The surface this binder covers, on a bacterial glutamine amidotransferase domain-containing protein, runs from a helix across several loops to a set of strands, mixing aromatic and aliphatic side chains with polar groups.

The target's sequence is: MMLIIDNYDSFTYNIVQYIKMLGIEPIVIKNDDLALDEIKSLNFERIILSPGWGNPDNSGVTMDVIDFYKDKCPILGVCLGMQCICKYFGAGIIKAPEPFHGKNSQIFFNDDFCLFKGLKQGFSAARYHSLMVSNTTDDIIITASTKDNIPMAVEIKGKKIYGVQFHPEAILTENGIEIFNNFISIP

We start from a helical minibinder of 64 residues: QKEILEILEERGFESYEELYEFLKELLEENGYDSPLIREMIYFARSPIEYGEEEDIEDFYEYFQ

A model of the two together, with the target as the first chain:
């Protein structure tokens, strides 16, 4: 079973549509719908953490889900979801030098980053964020950035945990569905 | 997709508040719920959410 945690963000709909197009029927819950013990009992085999307009300190059960599932299944965090993952593993979350709200940036990434298999270097991605990851730890690998070095993707060392700061679910992100296809293909 | 953008351009809007409310009405009251409409709502919400005085022409340029 695949879980999508909805952090009360309308873009979760687009994530759900891409996952369904890839042949998976996800279970979608809001970050305050179920108690953590109920989520634990369902033994999810993949988890996506949605965007949100808040910050990691106001993300319902999201941080507790990361804590429980971090060694149990692949996890992908989108926008706020990435920030929650990075905060869990000890990074700071700070204001970006320039907030982006409906603007695209070119994304440059490590050639071996599994989530971007088949994508072109410099692909265009939609951004809707005013916060960014800073002060990463040895556990957090920055796997993609903009030309001016704003972190855009991460991988947690030794775990199947990934984050993207941009919105692969946005229609105006180049080949965003392929990122979800690569995620669901992680053994 | 081009059809929706053409409809919005012909309707015309004076502000992001007006555009946002129209898009929400399409989604919630008229049943036009699609990834594109959701993305347009998301774009239109940003100037409102952060108190930005953005040119509404940026919307049309971004989605063309």
């Amino acid at each position: 079973m695949m879980l999508i945690i909805d952090n009360y963000d309308s873009f979760t709909y687009n994530i759900v549509q891409y996952i369904k197009m890839l042949g998976i029927e996800p279970i979608v819950i809001k970050n305050d719908d179920l108690a953590l013990d109920e989520i634990k009992s369902l033994n999810f085999e993949r988890i996506i953490l949605s965007p949100g307009w808040g910050n990691p300190d106001n993300s319902g059960v999201t941080m507790d889900v990361i804590d429980f599932y971090k060694d149990k299944c692949p996890i992908l965090g989108v926008c706020l979801g990435m920030q929650c993952i990075c905060k869990y593993f000890g990074a700071g979350i700070i204001k970006a030098p320039e907030p982006f709200h409906g603007k695209n940036s070119q994304i440059f990434f490590n050639d071996d980053f599994c989530l971007f298999k088949g994508l072109k270097q410099g692909f265009s991605a939609a951004r809707y964020h005013s916060l960014m990851v800073s002060n990463t730890t040895d556990d957090i690998i920055i796997t993609a950035s903009t030309k001016d070095n704003i972190p855009m993707a991460v991988e947690i060392k030794g775990k199947k945990i990934y984050g993207v700061q941009f919105h692969p679910e946005a229609i105006l992100t180049e080949n965003g569905i392929e990122i979800f296809n690569n995620f669901i293909s992680i053994p | 997709q081009k059809e929706i953008l053409e409809i919005l351009e012909e309707r015309g809007f004076e502000s992001y508040e007006e555009l946002y409310e129209f898009l929400k009405e399409l989604l919630e009251e008229n049943g036009y719920d699609s990834p594109l409409i959701r993305e347009m709502i998301y774009f239109a919400r940003s100037p409102i959410e952060y108190g930005e005085e953005e040119d509404i022409e940026d919307f049309y340029e971004y989605f063309q």

Its third helix lies across this surface, with the fourth alongside. All structures and binding effects here are computed predictions, with no laboratory measurement behind them. Residues belong to the binder unless assigned to the target, and each mutant is built on, and compared with, the best design so far.

What happens with R38->L/Y62->R? R38 rests on target Y13, while Y62 lies along target G102, K103 and L172 and hydrogen-bonds to target N104. The mutant ranks far worse, with no reliable placement. Losing the tyrosine's broad contact may matter, but either substitution could be responsible.

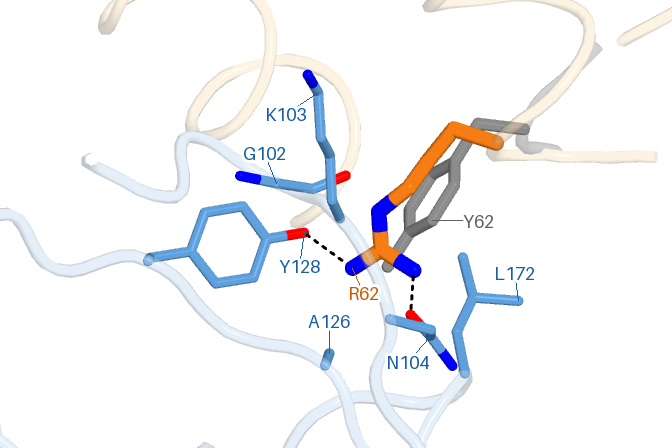
Y62->R near target G102, K103, N104 and L172, with the old side chain gray, the new one orange and target residues blue. Each close-up shows one of several predicted models, with close polar atoms joined by dashes; the text counts only contacts that most of the models share.

How about Q1->M/L36->V/R45->I? Q1 has no lasting contact, L36 touches target I171, and R45 lies against target W53. Binding is predicted to weaken greatly. The bound arrangement is uncertain, so contacts cannot tell us why.

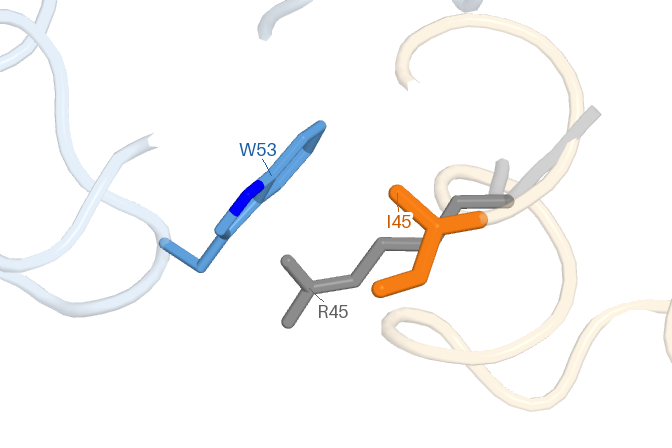
R45->I beside target W53.

What does Y42->H/S46->F do? Y42 hydrogen-bonds to target D9 amid the target's F11, W53, Y128 and H167, and S46 bonds to target H101. This mutant ranks better, and both substitutions carry forward. H42 keeps the bond to target D9, while F46 reaches target W53, P99, H101, Y128 and H129. The phenyl ring plausibly fills an aromatic hollow, though the gain belongs to the pair.

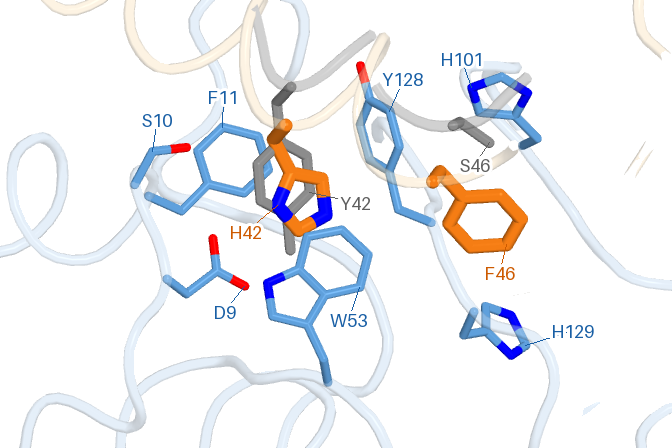
Y42->H/S46->F among target D9, F11, W53, H101 and Y128.

Where does P35->Y/F43->S lead? P35 sits against target Y13 and I171, its backbone bonded to target N14, and F43 covers target H101, G102 and Y128. The result ranks far worse and cannot be placed with confidence. Crowding at 35 or lost ring contact at 43 could explain it.

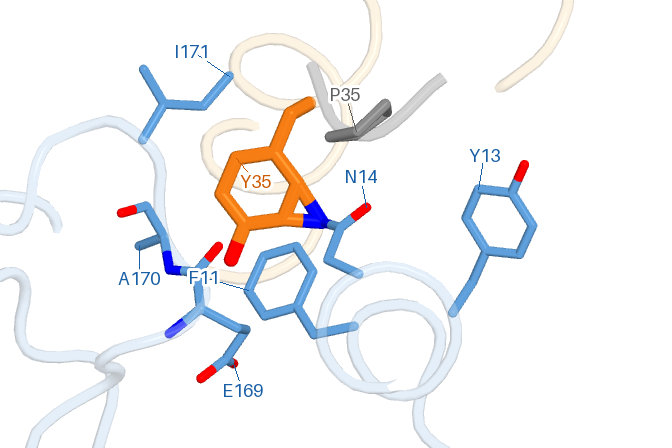
P35->Y near target Y13, N14 and I171.

What follows from F46->S/E52->A, given that F46 sits among the target's rings and E52 touches target P99? Predicted binding is about unchanged, and neither substitution is kept. S46 bonds to target H101 and touches target W53, while A52 and Y50 pick up target H101. These contacts may offset the missing ring.

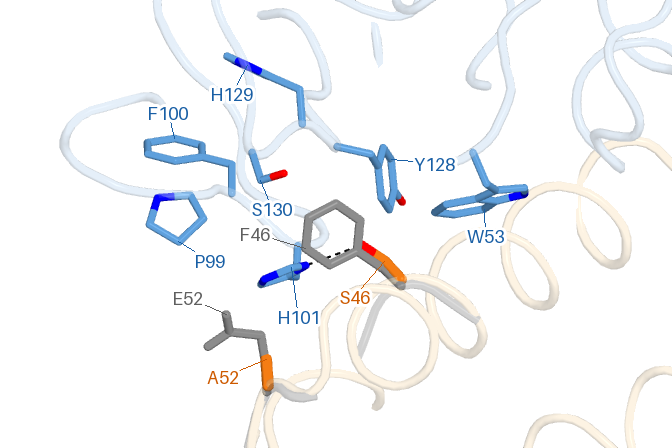
F46->S/E52->A with target W53, P99, H101 and Y128.

And Y50->E/E52->L? Y50 leans on target W53 and S130, and E52 on target P99. The pair is predicted to strengthen binding and joins the best design so far. E50 now hydrogen-bonds to target S130, and L52 retains the proline contact. A carboxylate suits a hydroxyl and leucine suits a nonpolar ring, so either may contribute.

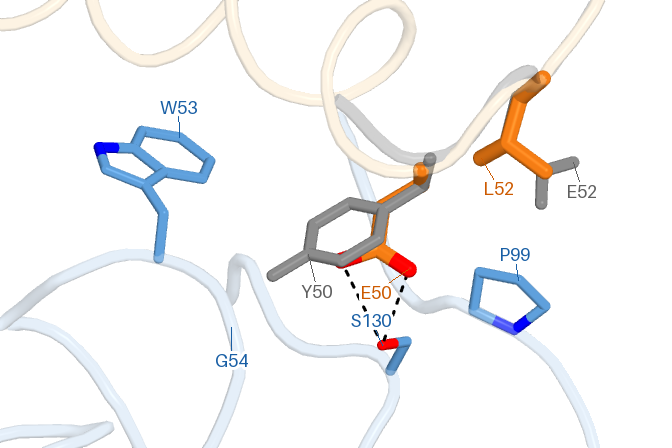
Y50->E/E52->L beside target W53, P99 and S130.

What would you expect of F46->G/F63->P? F46 occupies the aromatic hollow, and F63 touches target L172. Predicted binding weakens sharply. G46 only grazes target W53 and H101, while P63 still meets target L172. An emptied hollow is a likely cost, and both glycine and proline can destabilize helices.

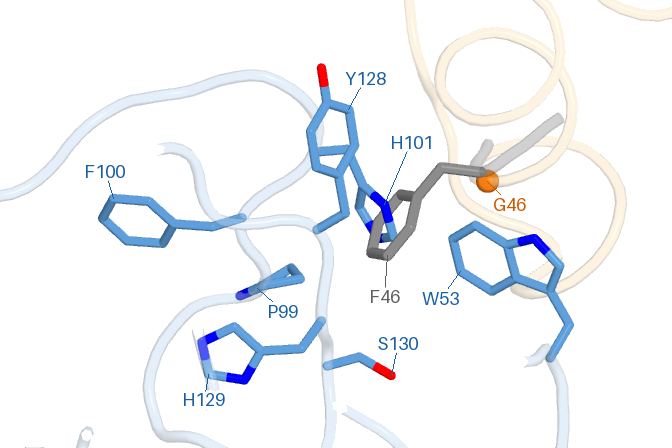
F46->G with target W53, P99, H101, Y128 and H129.

How does P35->N/F43->L fare? P35 touches target Y13 and I171, and F43 spans target H101, G102 and Y128. It ranks far worse. N35 loses target Y13 and the backbone bond to target N14; L43 loses target G102 and the backbone bond to target H101. Both sites appear to fit less closely.

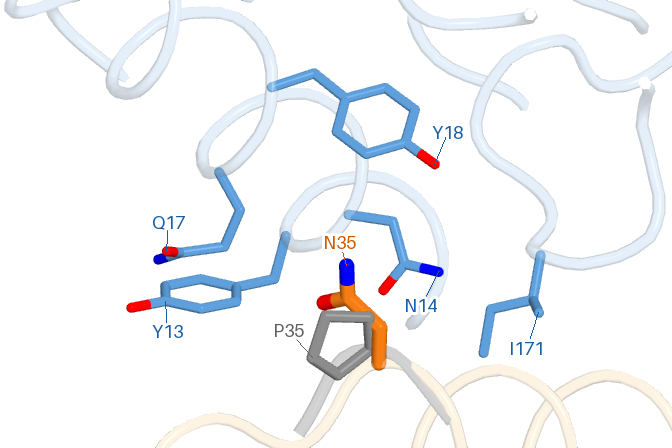
P35->N near target Y13, N14, Q17, Y18 and I171.

What about P35->H/H42->W/L52->W? P35 meets the target's helix, H42 bonds to target D9, and L52 touches target P99. This mutant is predicted to weaken binding greatly, and no dependable complex emerges. The larger rings may not fit, though we cannot single one out.

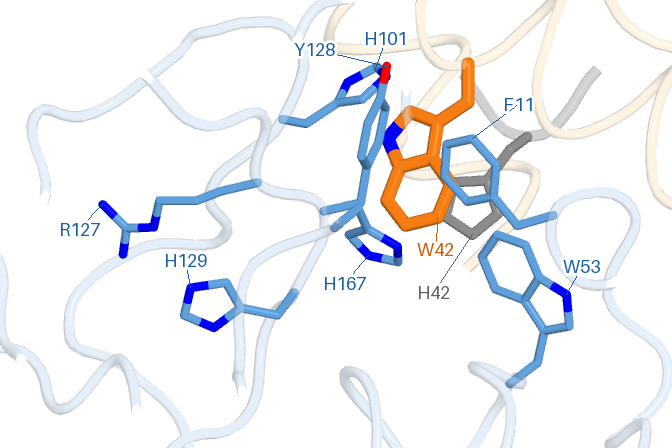
H42->W, overlaid on the earlier design's pose, among target F11, W53, Y128 and H167.

Which way does L36->V/E39->F/E50->N go? L36 brushes target I171; E39 bonds to that residue's backbone and touches target F11 and A170; E50 bonds to target S130. The mutant ranks far worse, its position unresolved. Phenylalanine cannot reproduce glutamate's side-chain hydrogen bond, which is one possible cause.

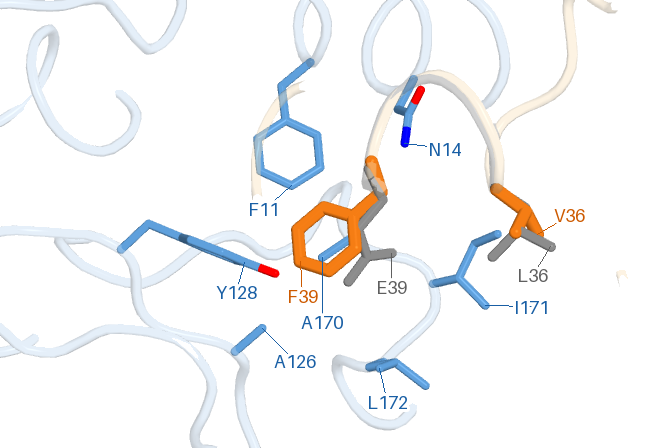
L36->V/E39->F, overlaid on the earlier design's pose, near target F11, A170, I171 and L172.

What comes of H42->S/R45->K? H42 bonds to target D9 and touches target F11, W53 and Y128, while R45 lies on target W53 and bonds to the backbone of target Y8. A large weakening of binding is predicted. S42 bonds to target S10 instead and, of those rings, keeps only target F11. K45 stays on target W53 without the backbone bond. Lost polar anchoring and lost ring contact may both count.

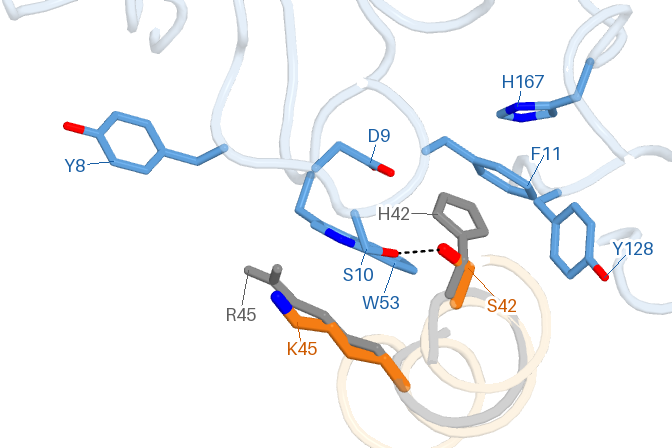
H42->S/R45->K with target Y8, D9, S10, F11 and W53.

What if we make H42->Y/F46->S, with H42 bonded to target D9 and F46 in the hollow? Restoring these starting residues ranks far worse. Y42 keeps that bond and S46 bonds to target H101, but position 46 loses target P99, Y128 and H129, and F43 loses target H101. Since serine was tolerated earlier, its effect probably depends on neighbors such as 42, 50 and 52.

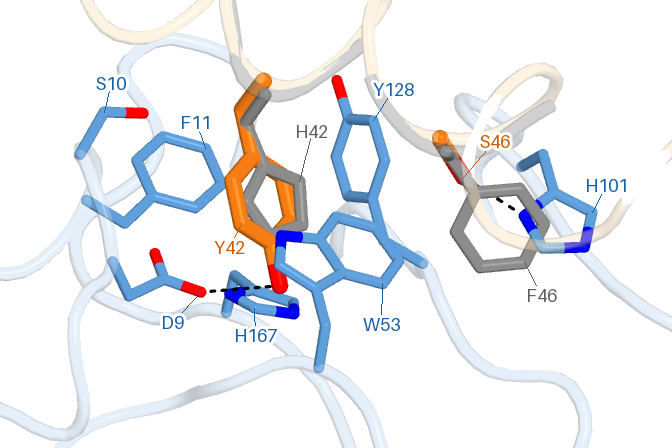
H42->Y/F46->S among target D9, F11, W53, H101 and Y128.

How would you judge E39->D/F46->S/E50->V? The glutamates bond to the target's I171 backbone and S130, and F46 sits among its rings. This one ranks worse. D39 preserves the backbone bond, S46 bonds to target H101, and V50 touches that histidine but gives up target S130. That lost bond and the smaller side chain at 46 are plausible costs.

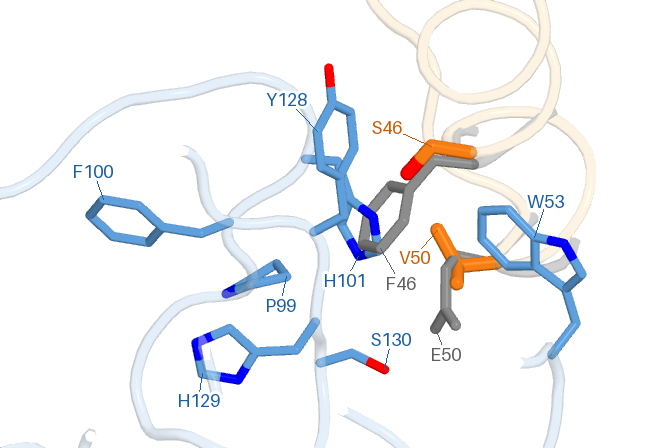
F46->S/E50->V near target W53, H101, Y128 and S130.

What is the effect of D33->N/P35->M/F43->Y? D33 and P35 both touch target Y13, and F43 lies over target H101, G102 and Y128. Binding is predicted to weaken greatly. With no trustworthy arrangement to inspect, the contacts offer no explanation.

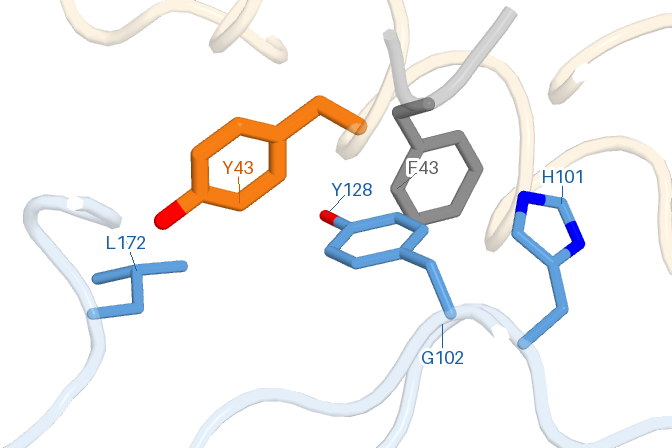
F43->Y, overlaid on the earlier design's pose, beside target H101, G102, Y128 and L172.

Where does F46->L/E49->M land? Both old residues touch target W53, and F46 also reaches target P99, H101, Y128 and H129. The mutant ranks far worse. M49 keeps its contact, but L46 falls short of target P99 and H129, suggesting that being nonpolar is not enough here. Removing the charge at 49 may also matter.

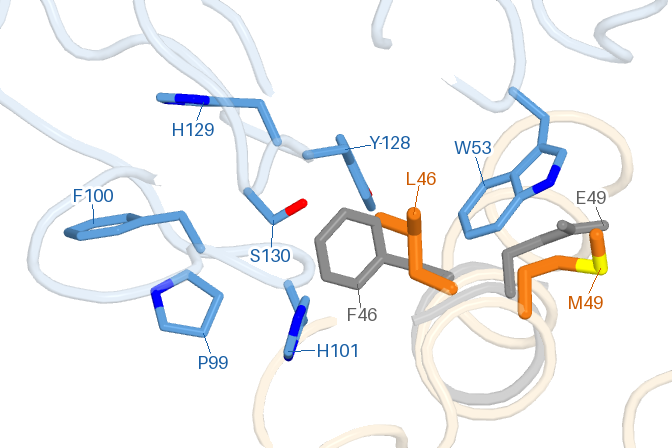
F46->L/E49->M with target W53, P99, H101, Y128 and H129.

What do you make of K24->M/P35->M/F43->Y? K24 has no persistent contact, P35 touches target Y13 and I171, and F43 covers target H101, G102 and Y128. The mutant ranks better, and all three substitutions are kept. M35 holds proline's contacts and also lies against target N14, Q17 and Y18, Y43 keeps phenylalanine's partners, and M24 still makes no steady contact. Flexible methionine may follow the target's helix well. Yet the same residues at 35 and 43 ranked far worse alongside D33->N, so keeping D33, gaining M24, or both seems to matter, for reasons the contacts do not reveal.

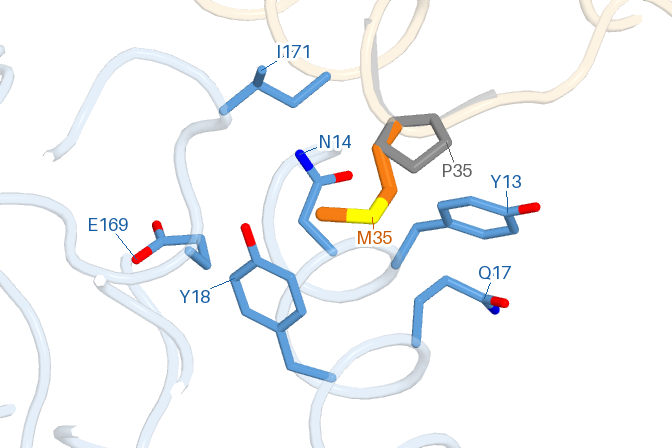
P35->M near target Y13, N14, Q17, Y18 and I171.

That mutant is the overall best. It carries K24->M/P35->M/Y42->H/F43->Y/S46->F/Y50->E/E52->L, ranks far better than the start, and has a confidently predicted interface.

Its sequence is: QKEILEILEERGFESYEELYEFLMELLEENGYDSMLIREMIHYARFPIEEGLEEDIEDFYEYFQ

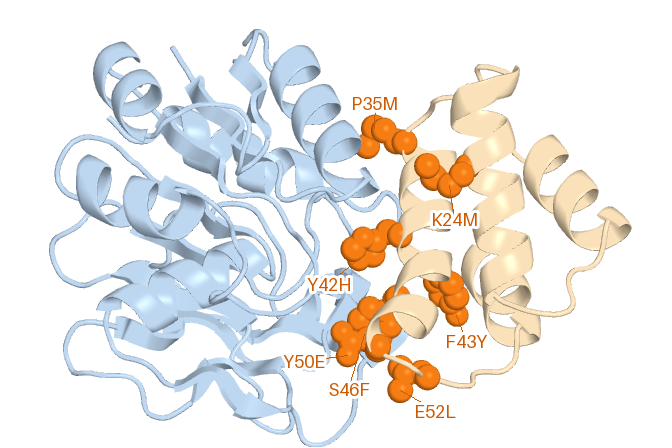
The whole final complex, with the target pale blue, the binder pale orange and side chains that differ from the start as orange spheres.

So what does this target want? The predictions favor a helix presenting rings to the target's F11, W53, H101 and Y128: histidine at 42, also bonding to target D9, phenylalanine or tyrosine at 43, and phenylalanine at 46, although serine there ranked about equally in one setting. Around that center they favor hydrogen bonds from E39 to the target's I171 backbone, R45 to its Y8 backbone, and E50 to its S130. At the edges, they favor M35 along the target's helix, in company with D33 and M24, leucine at 52 against target P99, and a retained Y62 by target N104.

They disfavor mutants with glycine or leucine at 46, serine or tryptophan at 42, serine or leucine at 43, phenylalanine at 39, or tyrosine, histidine or asparagine at 35. Each of those substitutions came with others, so treat these as predicted preferences for combinations, and judge every side chain together with its neighbors.